Student: This site on bacterial inorganic pyrophosphatase mixes exposed aromatic rings, prolines and aliphatic side chains with acidic groups and open backbone. How should a binder cover the greasy parts while satisfying the polar ones?

The target is: MLPSARRARSPWSWRRPGTQGSTSVTSRSQDRSVDVFVEIPRGSRQKYELDKKTGRIRLDRVLFSSVHYPADYGFVMDTLAGDGDPLDALVVVEEPTFPGCVLPARPIGTLLMRDEEGEDEKILAVPSGDPRFDEVGDLRDLSKHWLREIENFFATYKELEDKRPPNISGWHGSTVAWRLIAKARARARRK

The starting minibinder, of 64 residues, is: MKFLELAAKKQKDLYTKTYPDAGPDGLKKKAYEQFQVPFEIYKNNPKLLERVRLIFENLMKELS

The two are predicted to dock like this:
């Protein structure tokens, strides 16, 4: 184990050193992507989280139910949602990545939920540059079972933690997803 | 594949932004440190370990 020999700026700070820049002038919905920092790989019962203060992945908990994340899960980099955390993201992957992986992903929609702390939006995306997903540009290009499985996971995964189930409002397509991303990017630039 | 190459490039971008004073050798050292986590997680899963290894190798190439 190498000790940390250098002090480094946390990449998780919401104060950016420079301006937000999208330089793509040829962006189309199928060509547009975001960078997702993966915290929890598909299939994991371990709820890994990025410790923003240290930049290290740590285990928050093992889920109390026999449930597993249905997709890679983490956050859209350089965003800030209304709750003060980065905008959550799910990436549909053929095989899991790993905690700490940064992967380019194309947003195809969003799951809207509400819990006792307010709005909870989760971007749904597919990996950019993976030919298995080249034909997936919006929610309807993905089987409905994917959407139902994701809904079921978030409706139930905290049930044994004695929490009220969230209110799942439903899915919206890529246009709404990009609107949320733009709002969250703007919020991050103001901090 | 292209996905793995793109992931490695994004990983390089993250490390360059995170450790602006490190230089190429310092970034390689950080990559070794950070990838110990996924190597350990997947040590008994040869298929997933191979995917991590390929991203790591592409990252090392990018950092050279």
């Amino acid at each position: 184990m190498l000790p940390s020999a250098r002090r480094a700026r946390s990449p998780w700070s919401w104060r950016r050193p420079g301006t937000q820049g999208s330089t793509s002038v040829t962006s189309r919905s199928q060509d547009r992507s975001v960078d997702v920092f993966v915290e929890i790989p598909r299939g994991s019962r371990q709820k890994y989280e990025l410790d923003k203060k240290t930049g290290r992945i740590r285990l928050d908990r093992v889920l109390f139910s026999s449930v597993h994340y249905p997709a890679d899960y983490g956050f859209v980099m350089d965003t800030l949602a209304g709750d003060g955390d980065p905008l959550d993201a799910l990436v549909v992957v053929e095989e899991p990545t790993f905690p700490g992986c940064v992967l380019p992903a194309r947003p195809i929609g969003t799951l809207l939920m509400r819990d006792e702390e307010g709005e909870d939006e989760k971007i749904l995306a597919v990996p950019s540059g993976d030919p298995r997903f080249d034909e997936v540009g919006d929610l309807r290009d993905l089987s409905k079972h994917w959407l139902r499985e994701i809904e079921n996971f978030f409706a139930t995964y905290k049930e044994l933690e004695d929490k009220r189930p969230p209110n799942i409002s439903g899915w919206h397509g890529s246009t709404v997803a990009w609107r949320l991303i733009a709002k969250a990017r703007a919020r991050a630039r103001r901090k | 594949m292209k996905f793995l190459e793109l992931a490695a490039k994004k990983q390089k971008d993250l490390y360059t932004k995170t450790y602006p004073d490190a230089g190429p050798d310092g970034l390689k050292k950080k990559a070794y440190e950070q990838f110990q986590v996924p190597f350990e997680i997947y040590k008994n899963n040869p298929k997933l370990l191979e995917r991590v290894r390929l991203i790591f190798e592409n990252l090392m190439k990018e950092l050279s």

Tutor: Binder helix 1 lies against target Phe37, Val102 and Pro104, while helices 2 and 3 meet the target loop from Glu95 to Pro99. All structures and binding effects here are computed, not measured. Each design is compared with the baseline, the best one so far.

Student: Binder Ile41, in helix 2, rests against target Tyr48 and Pro99. What is the predicted binding consequence of I41Y?

Tutor: Decline. The tyrosine reaches target Pro41, Gln46 and Tyr48 and hydrogen-bonds to Ser44, but the binder shifts, and its Phe3 loses a backbone hydrogen bond to target Gly129. Accommodating the ring may cost more than it returns.

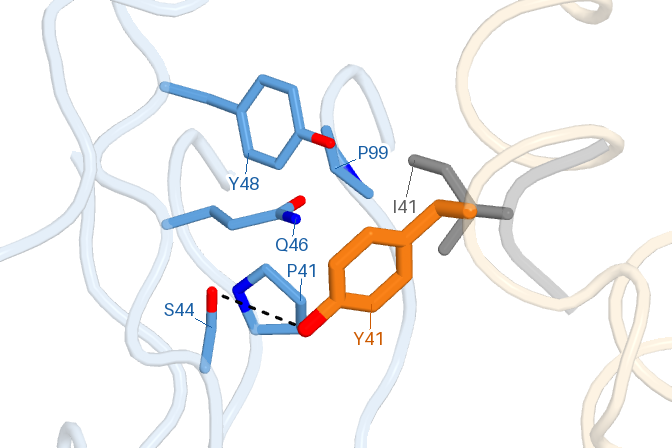
I41Y is shown with target Pro41, Ser44, Gln46, Tyr48 and Pro99, the old side chain gray, the new one orange and target residues blue. These views use one predicted model apiece and draw its polar contacts as dashes; the description keeps to bonds found in a majority of the models.

Student: Binder Lys2, in the opening loop, touches target Gly129. Does K2N tighten or loosen the modelled complex?

Tutor: Neither, it stays about the same. Asparagine makes no lasting contact, and binder Phe3 loses its hold on target Pro127, Gly129 and Asp130, suggesting that this edge contributes little.

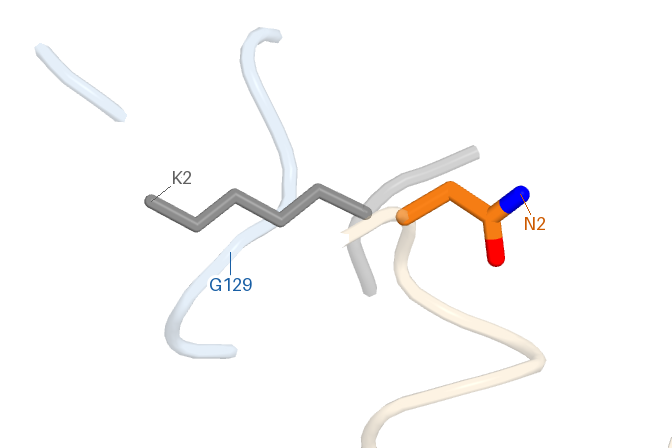
K2N is shown beside target Gly129.

Student: Binder Asp21 sits in a loop without steady target contact. If we make D21S, do we lose affinity?

Tutor: No, predicted affinity is kept. Serine also stays free of the target, and binder Leu6 slips off target Pro104 at no evident cost.

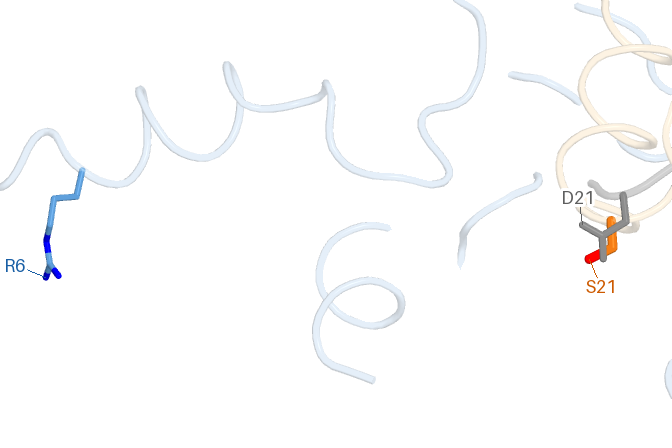
D21S is shown with target Arg6.

Student: Does D21F, at that same unengaged position, raise, lower or preserve binding?

Tutor: It preserves predicted binding. Even a large ring finds no partner, so the position probably lies outside the interface. The starting design remains the baseline.

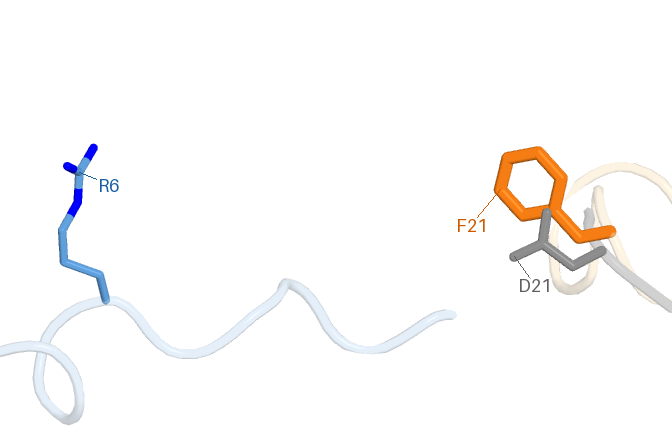
D21F is shown with target Arg6.

Student: Binder Lys29, in helix 2, also lacks a stable contact. What do you predict for target engagement with K29M?

Tutor: Probably no change. Methionine gains no foothold, and binder Leu6 again leaves target Pro104. A greasier side chain presumably helps only where it can be buried.

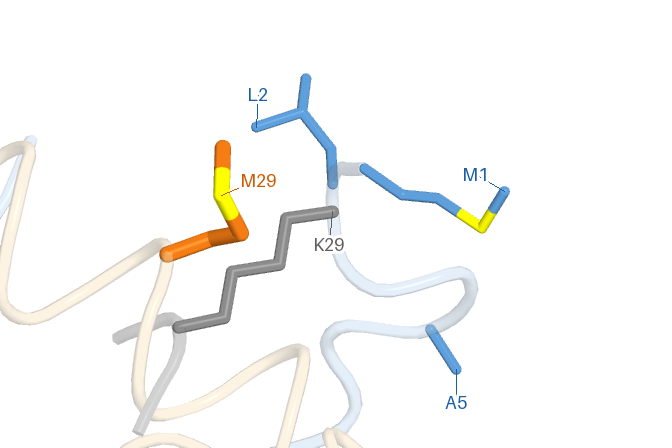
K29M is shown with target Met1, Leu2 and Ala5.

Student: Binder Gln11, in helix 1, lies against target Val102 and hydrogen-bonds to the backbone of Gly100 and Val102. What word describes the predicted effect of Q11L?

Tutor: Improvement. Leucine gives up those bonds but keeps the Val102 contact. Burying an amide means stripping away its water, so a hydrocarbon may suit this greasy patch better. Q11L joins the baseline.

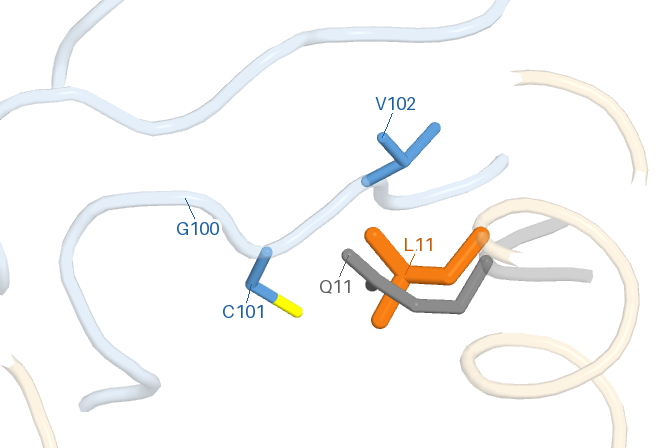
Q11L is shown against target Gly100, Cys101 and Val102.

Student: Binder Leu11 now leans on target Val102. Does L11F tighten or loosen the modelled complex?

Tutor: It loosens it greatly, leaving no reliable placement for the binder. The rigid ring is probably too bulky so near the target backbone.

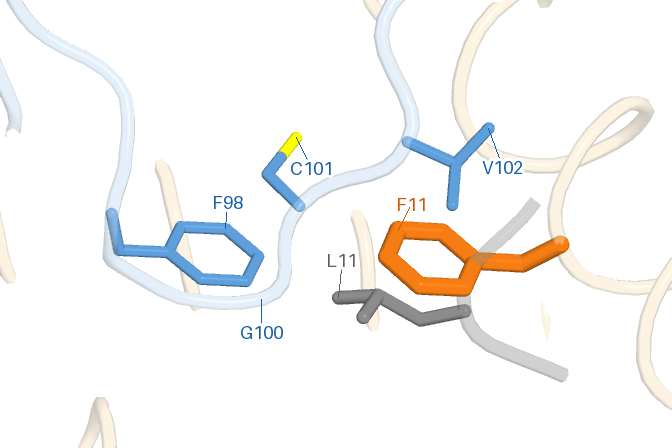
L11F is shown with target Phe98, Gly100, Cys101 and Val102.

Student: In helix 1, binder Phe3 contacts target Leu103, and binder Ala7 grazes target Cys101 and Val102. Do we lose affinity with F3Y/A7K?

Tutor: Yes, predicted affinity falls sharply, and the binding geometry becomes uncertain. Lysine may force a charge into a tight space, but the added hydroxyl could also be responsible.

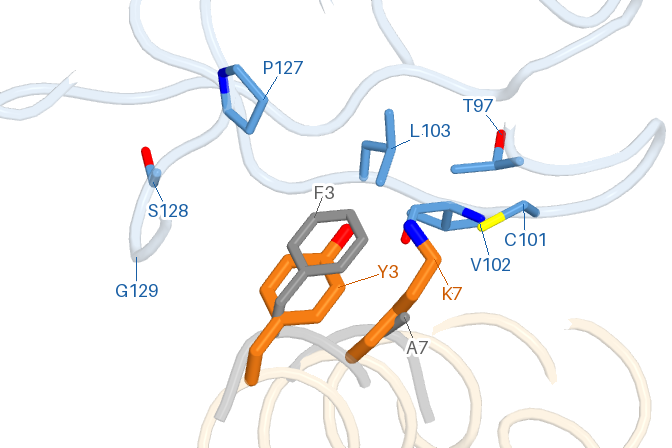
F3Y/A7K is laid onto the baseline pose near target Cys101, Val102, Leu103 and Pro127.

Student: In helix 3, binder Arg51 lies against target Glu95, and binder Ile55 against target Phe98. Does R51E/I55Q raise, lower or preserve binding?

Tutor: It lowers predicted binding greatly, with no trustworthy structure. Glutamate could repel Glu95, and glutamine could cover Phe98 poorly, but their effects cannot be separated.

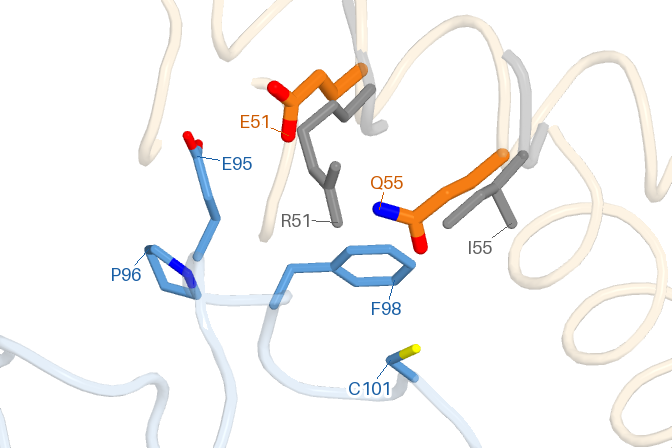
R51E/I55Q is laid onto the baseline pose near target Glu95, Pro96 and Phe98.

Student: Binder Tyr19, in a loop, just brushes target Pro11 and Trp12. What should Y19R do to engagement?

Tutor: Much weaker engagement is predicted, and the binder has no definite position. Such light contacts do not explain so large a loss.

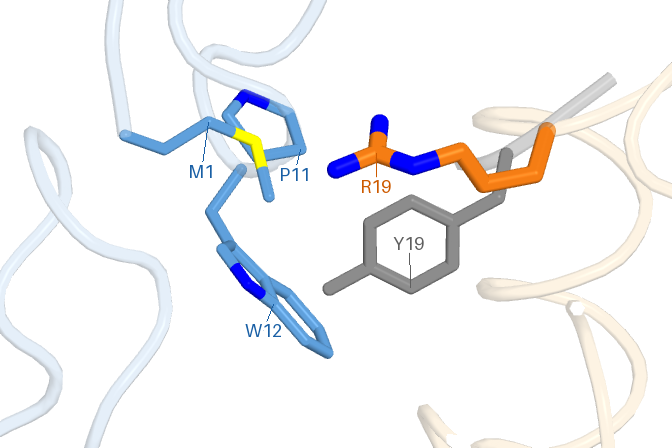
Y19R is laid onto the baseline pose near target Pro11 and Trp12.

Student: Binder Leu14, in helix 1, nestles against target Trp12 and Phe37. What is predicted for L14S?

Tutor: Decline, and a steep one. Serine only skims target Met77 and Val102, while binder Thr18 loses target Pro11 and binder Tyr42 loses target Phe98. A small polar group probably leaves this hydrophobic patch unfilled.

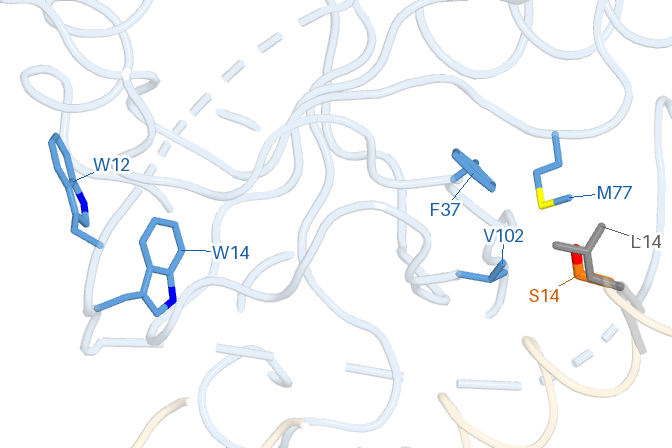
L14S is shown with target Trp12, Phe37, Met77 and Val102.

Student: Binder Ile41 still meets target Tyr48 and Pro99, and binder Val52, in helix 3, meets target Phe98. Does I41Y/V52T tighten or loosen the modelled complex?

Tutor: It tightens it, and both mutations enter the baseline. Tyr41 contacts target Pro41, Gln46 and Tyr48 and hydrogen-bonds to Ser44, while Thr52 only grazes Phe98. Binder Val37 gains target Tyr48 and Pro99, and binder Arg51 bonds to the backbone of target Thr97. Since I41Y alone hurt the starting design, the ring may need Thr52, Leu11 or both to settle. Neither new mutation can take sole credit.

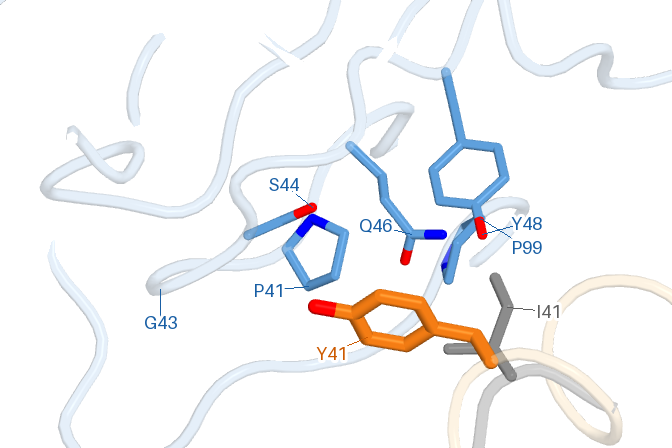
I41Y is shown among target Pro41, Ser44, Gln46 and Tyr48.

Student: Binder Leu14 now sits against target Phe37 and Val102. If we make L14E, do we lose affinity?

Tutor: Yes, predicted affinity drops heavily, and no dependable arrangement emerges. Burying a carboxylate is costly, and together with serine this suggests that the patch needs a nonpolar partner.

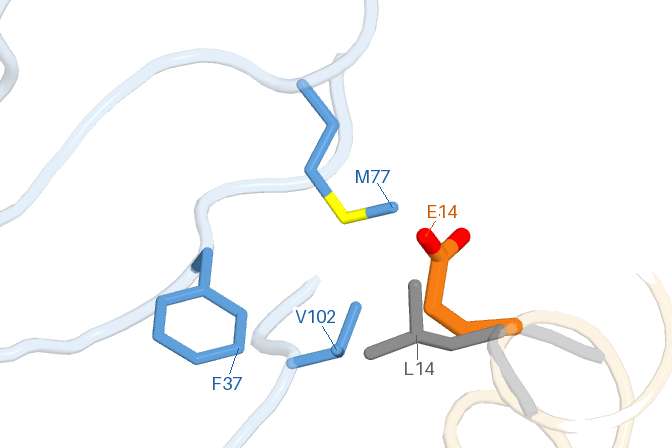
L14E is laid onto the baseline pose near target Phe37, Met77 and Val102.

Student: Binder Thr52 makes only glancing contact with target Phe98. Does T52S raise, lower or preserve binding?

Tutor: It lowers predicted binding severely, leaving the pose in doubt. Valine and threonine both branch at the beta carbon, so that bulk may support local packing. The target contact alone does not explain it.

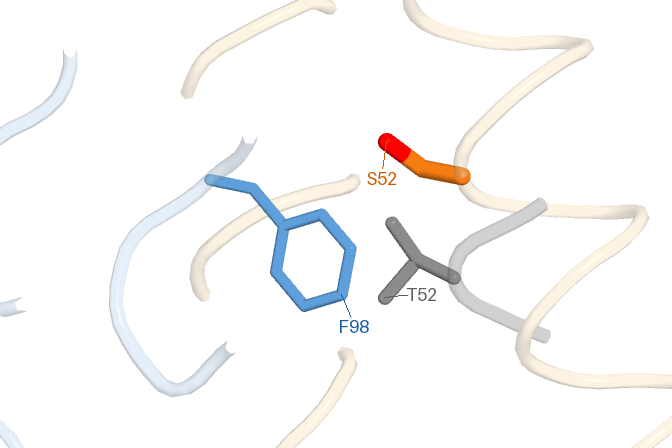
T52S is shown beside target Phe98.

Student: Binder Leu48, in helix 3, covers target Pro96. What do you expect for engagement with L48V?

Tutor: Probably far weaker engagement, as the model cannot settle on a complex. Valine is shorter and less comfortable in a helix, so it may fail to reach the proline.

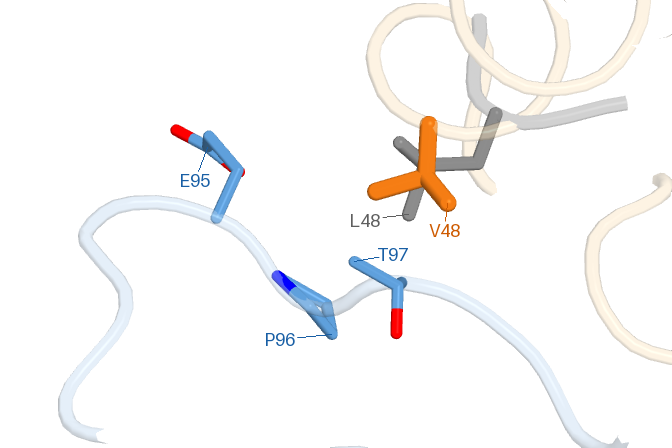
L48V is shown with target Glu95, Pro96 and Thr97.

Student: Binder Leu11 now lightly touches target Phe98, Gly100 and Val102, while binder Phe39, in helix 2, has no steady target partner. What word sums up the prediction for L11N/F39A?

Tutor: Decline, a large one, with no credible docking. Asparagine may be too short and polar where glutamine and leucine both fit, or losing Phe39 may weaken the binder's fold.

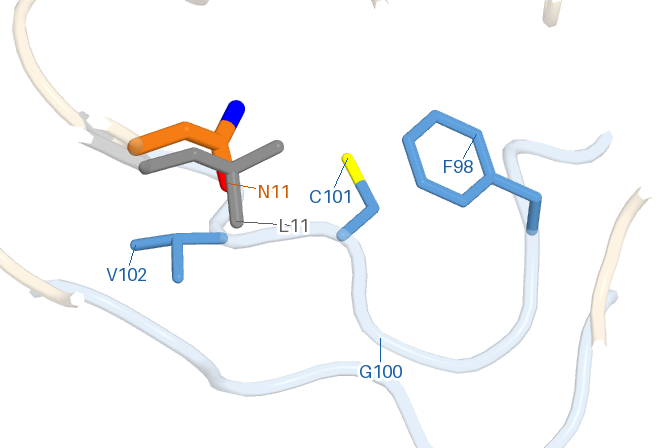
L11N is laid onto the baseline pose near target Phe98, Gly100 and Val102.

Student: Binder Ala7 skims target Val102, and binder Leu14 contacts target Phe37 and Val102. Does A7K/L14F tighten or loosen the modelled complex?

Tutor: It loosens it drastically, and the new contacts cannot be trusted. Either larger side chain could crowd helix 1 off the target. Both designs containing A7K fare badly, though neither isolates it.

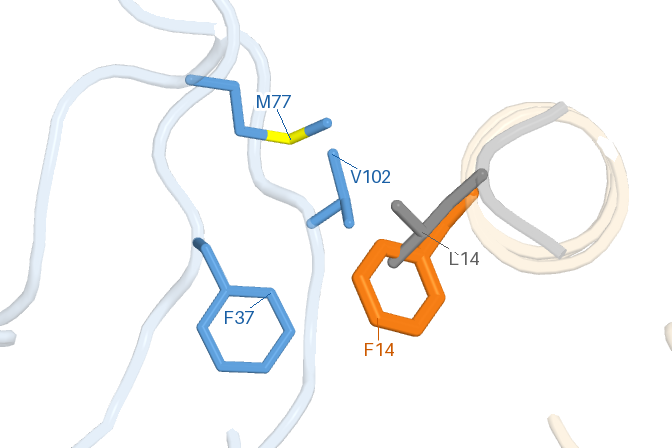
L14F is laid onto the baseline pose near target Phe37, Met77 and Val102.

Student: Binder Pro38, in helix 2, presses against target Phe98. Do we lose affinity with P38G?

Tutor: Yes, predicted affinity falls steeply, with no clear binding mode. Glycine removes the ring and frees the backbone, probably sacrificing both packing and shape.

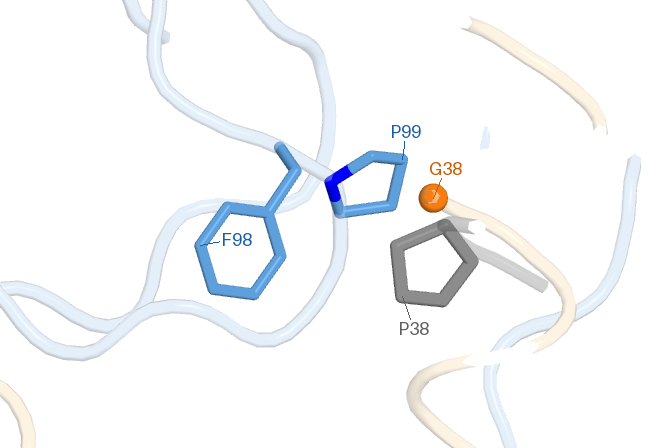
P38G is shown with target Phe98 and Pro99.

Student: Which design comes out best overall?

Tutor: Q11L/I41Y/V52T, which has a confidently modelled interface and is predicted to bind far better than the start.

Its sequence is: MKFLELAAKKLKDLYTKTYPDAGPDGLKKKAYEQFQVPFEYYKNNPKLLERTRLIFENLMKELS

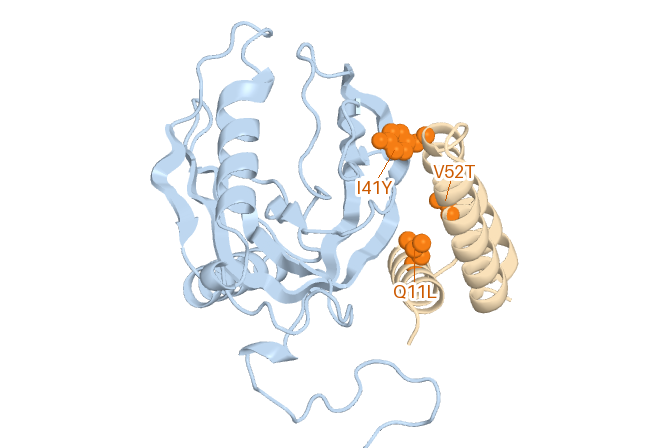
The final complex shows the target in pale blue and the binder in pale orange, with the side chains changed by Q11L/I41Y/V52T as orange spheres.

Student: So what does this target want from a binder?

Tutor: The predictions favor closely fitted hydrophobic cover. Binder Phe35, Pro38, Tyr42 and Ile55 surround target Phe98, binder Leu48 covers target Pro96, and binder Leu14 meets target Phe37 and Val102. Leucine is preferred at binder position 11, and a small branched residue at 52. Binder Tyr41 suits target Ser44 and Tyr48, but is favored only in the design that also has Leu11 and Thr52.

Around that core, the favored design has salt bridges from binder Lys10 to target Asp35 and from binder Lys47 to target Glu95, while binder Gln34, Tyr42 and Arg51 hydrogen-bond to target backbone. Binder positions 2, 21 and 29 tolerate the mutations tried.

The predictions argue against phenylalanine at binder position 11, polar residues at 14, arginine at 19, and trimming 38, 48 or 52. Lysine at 7 and glutamate at 51 are also suspect, though seen only in paired mutations.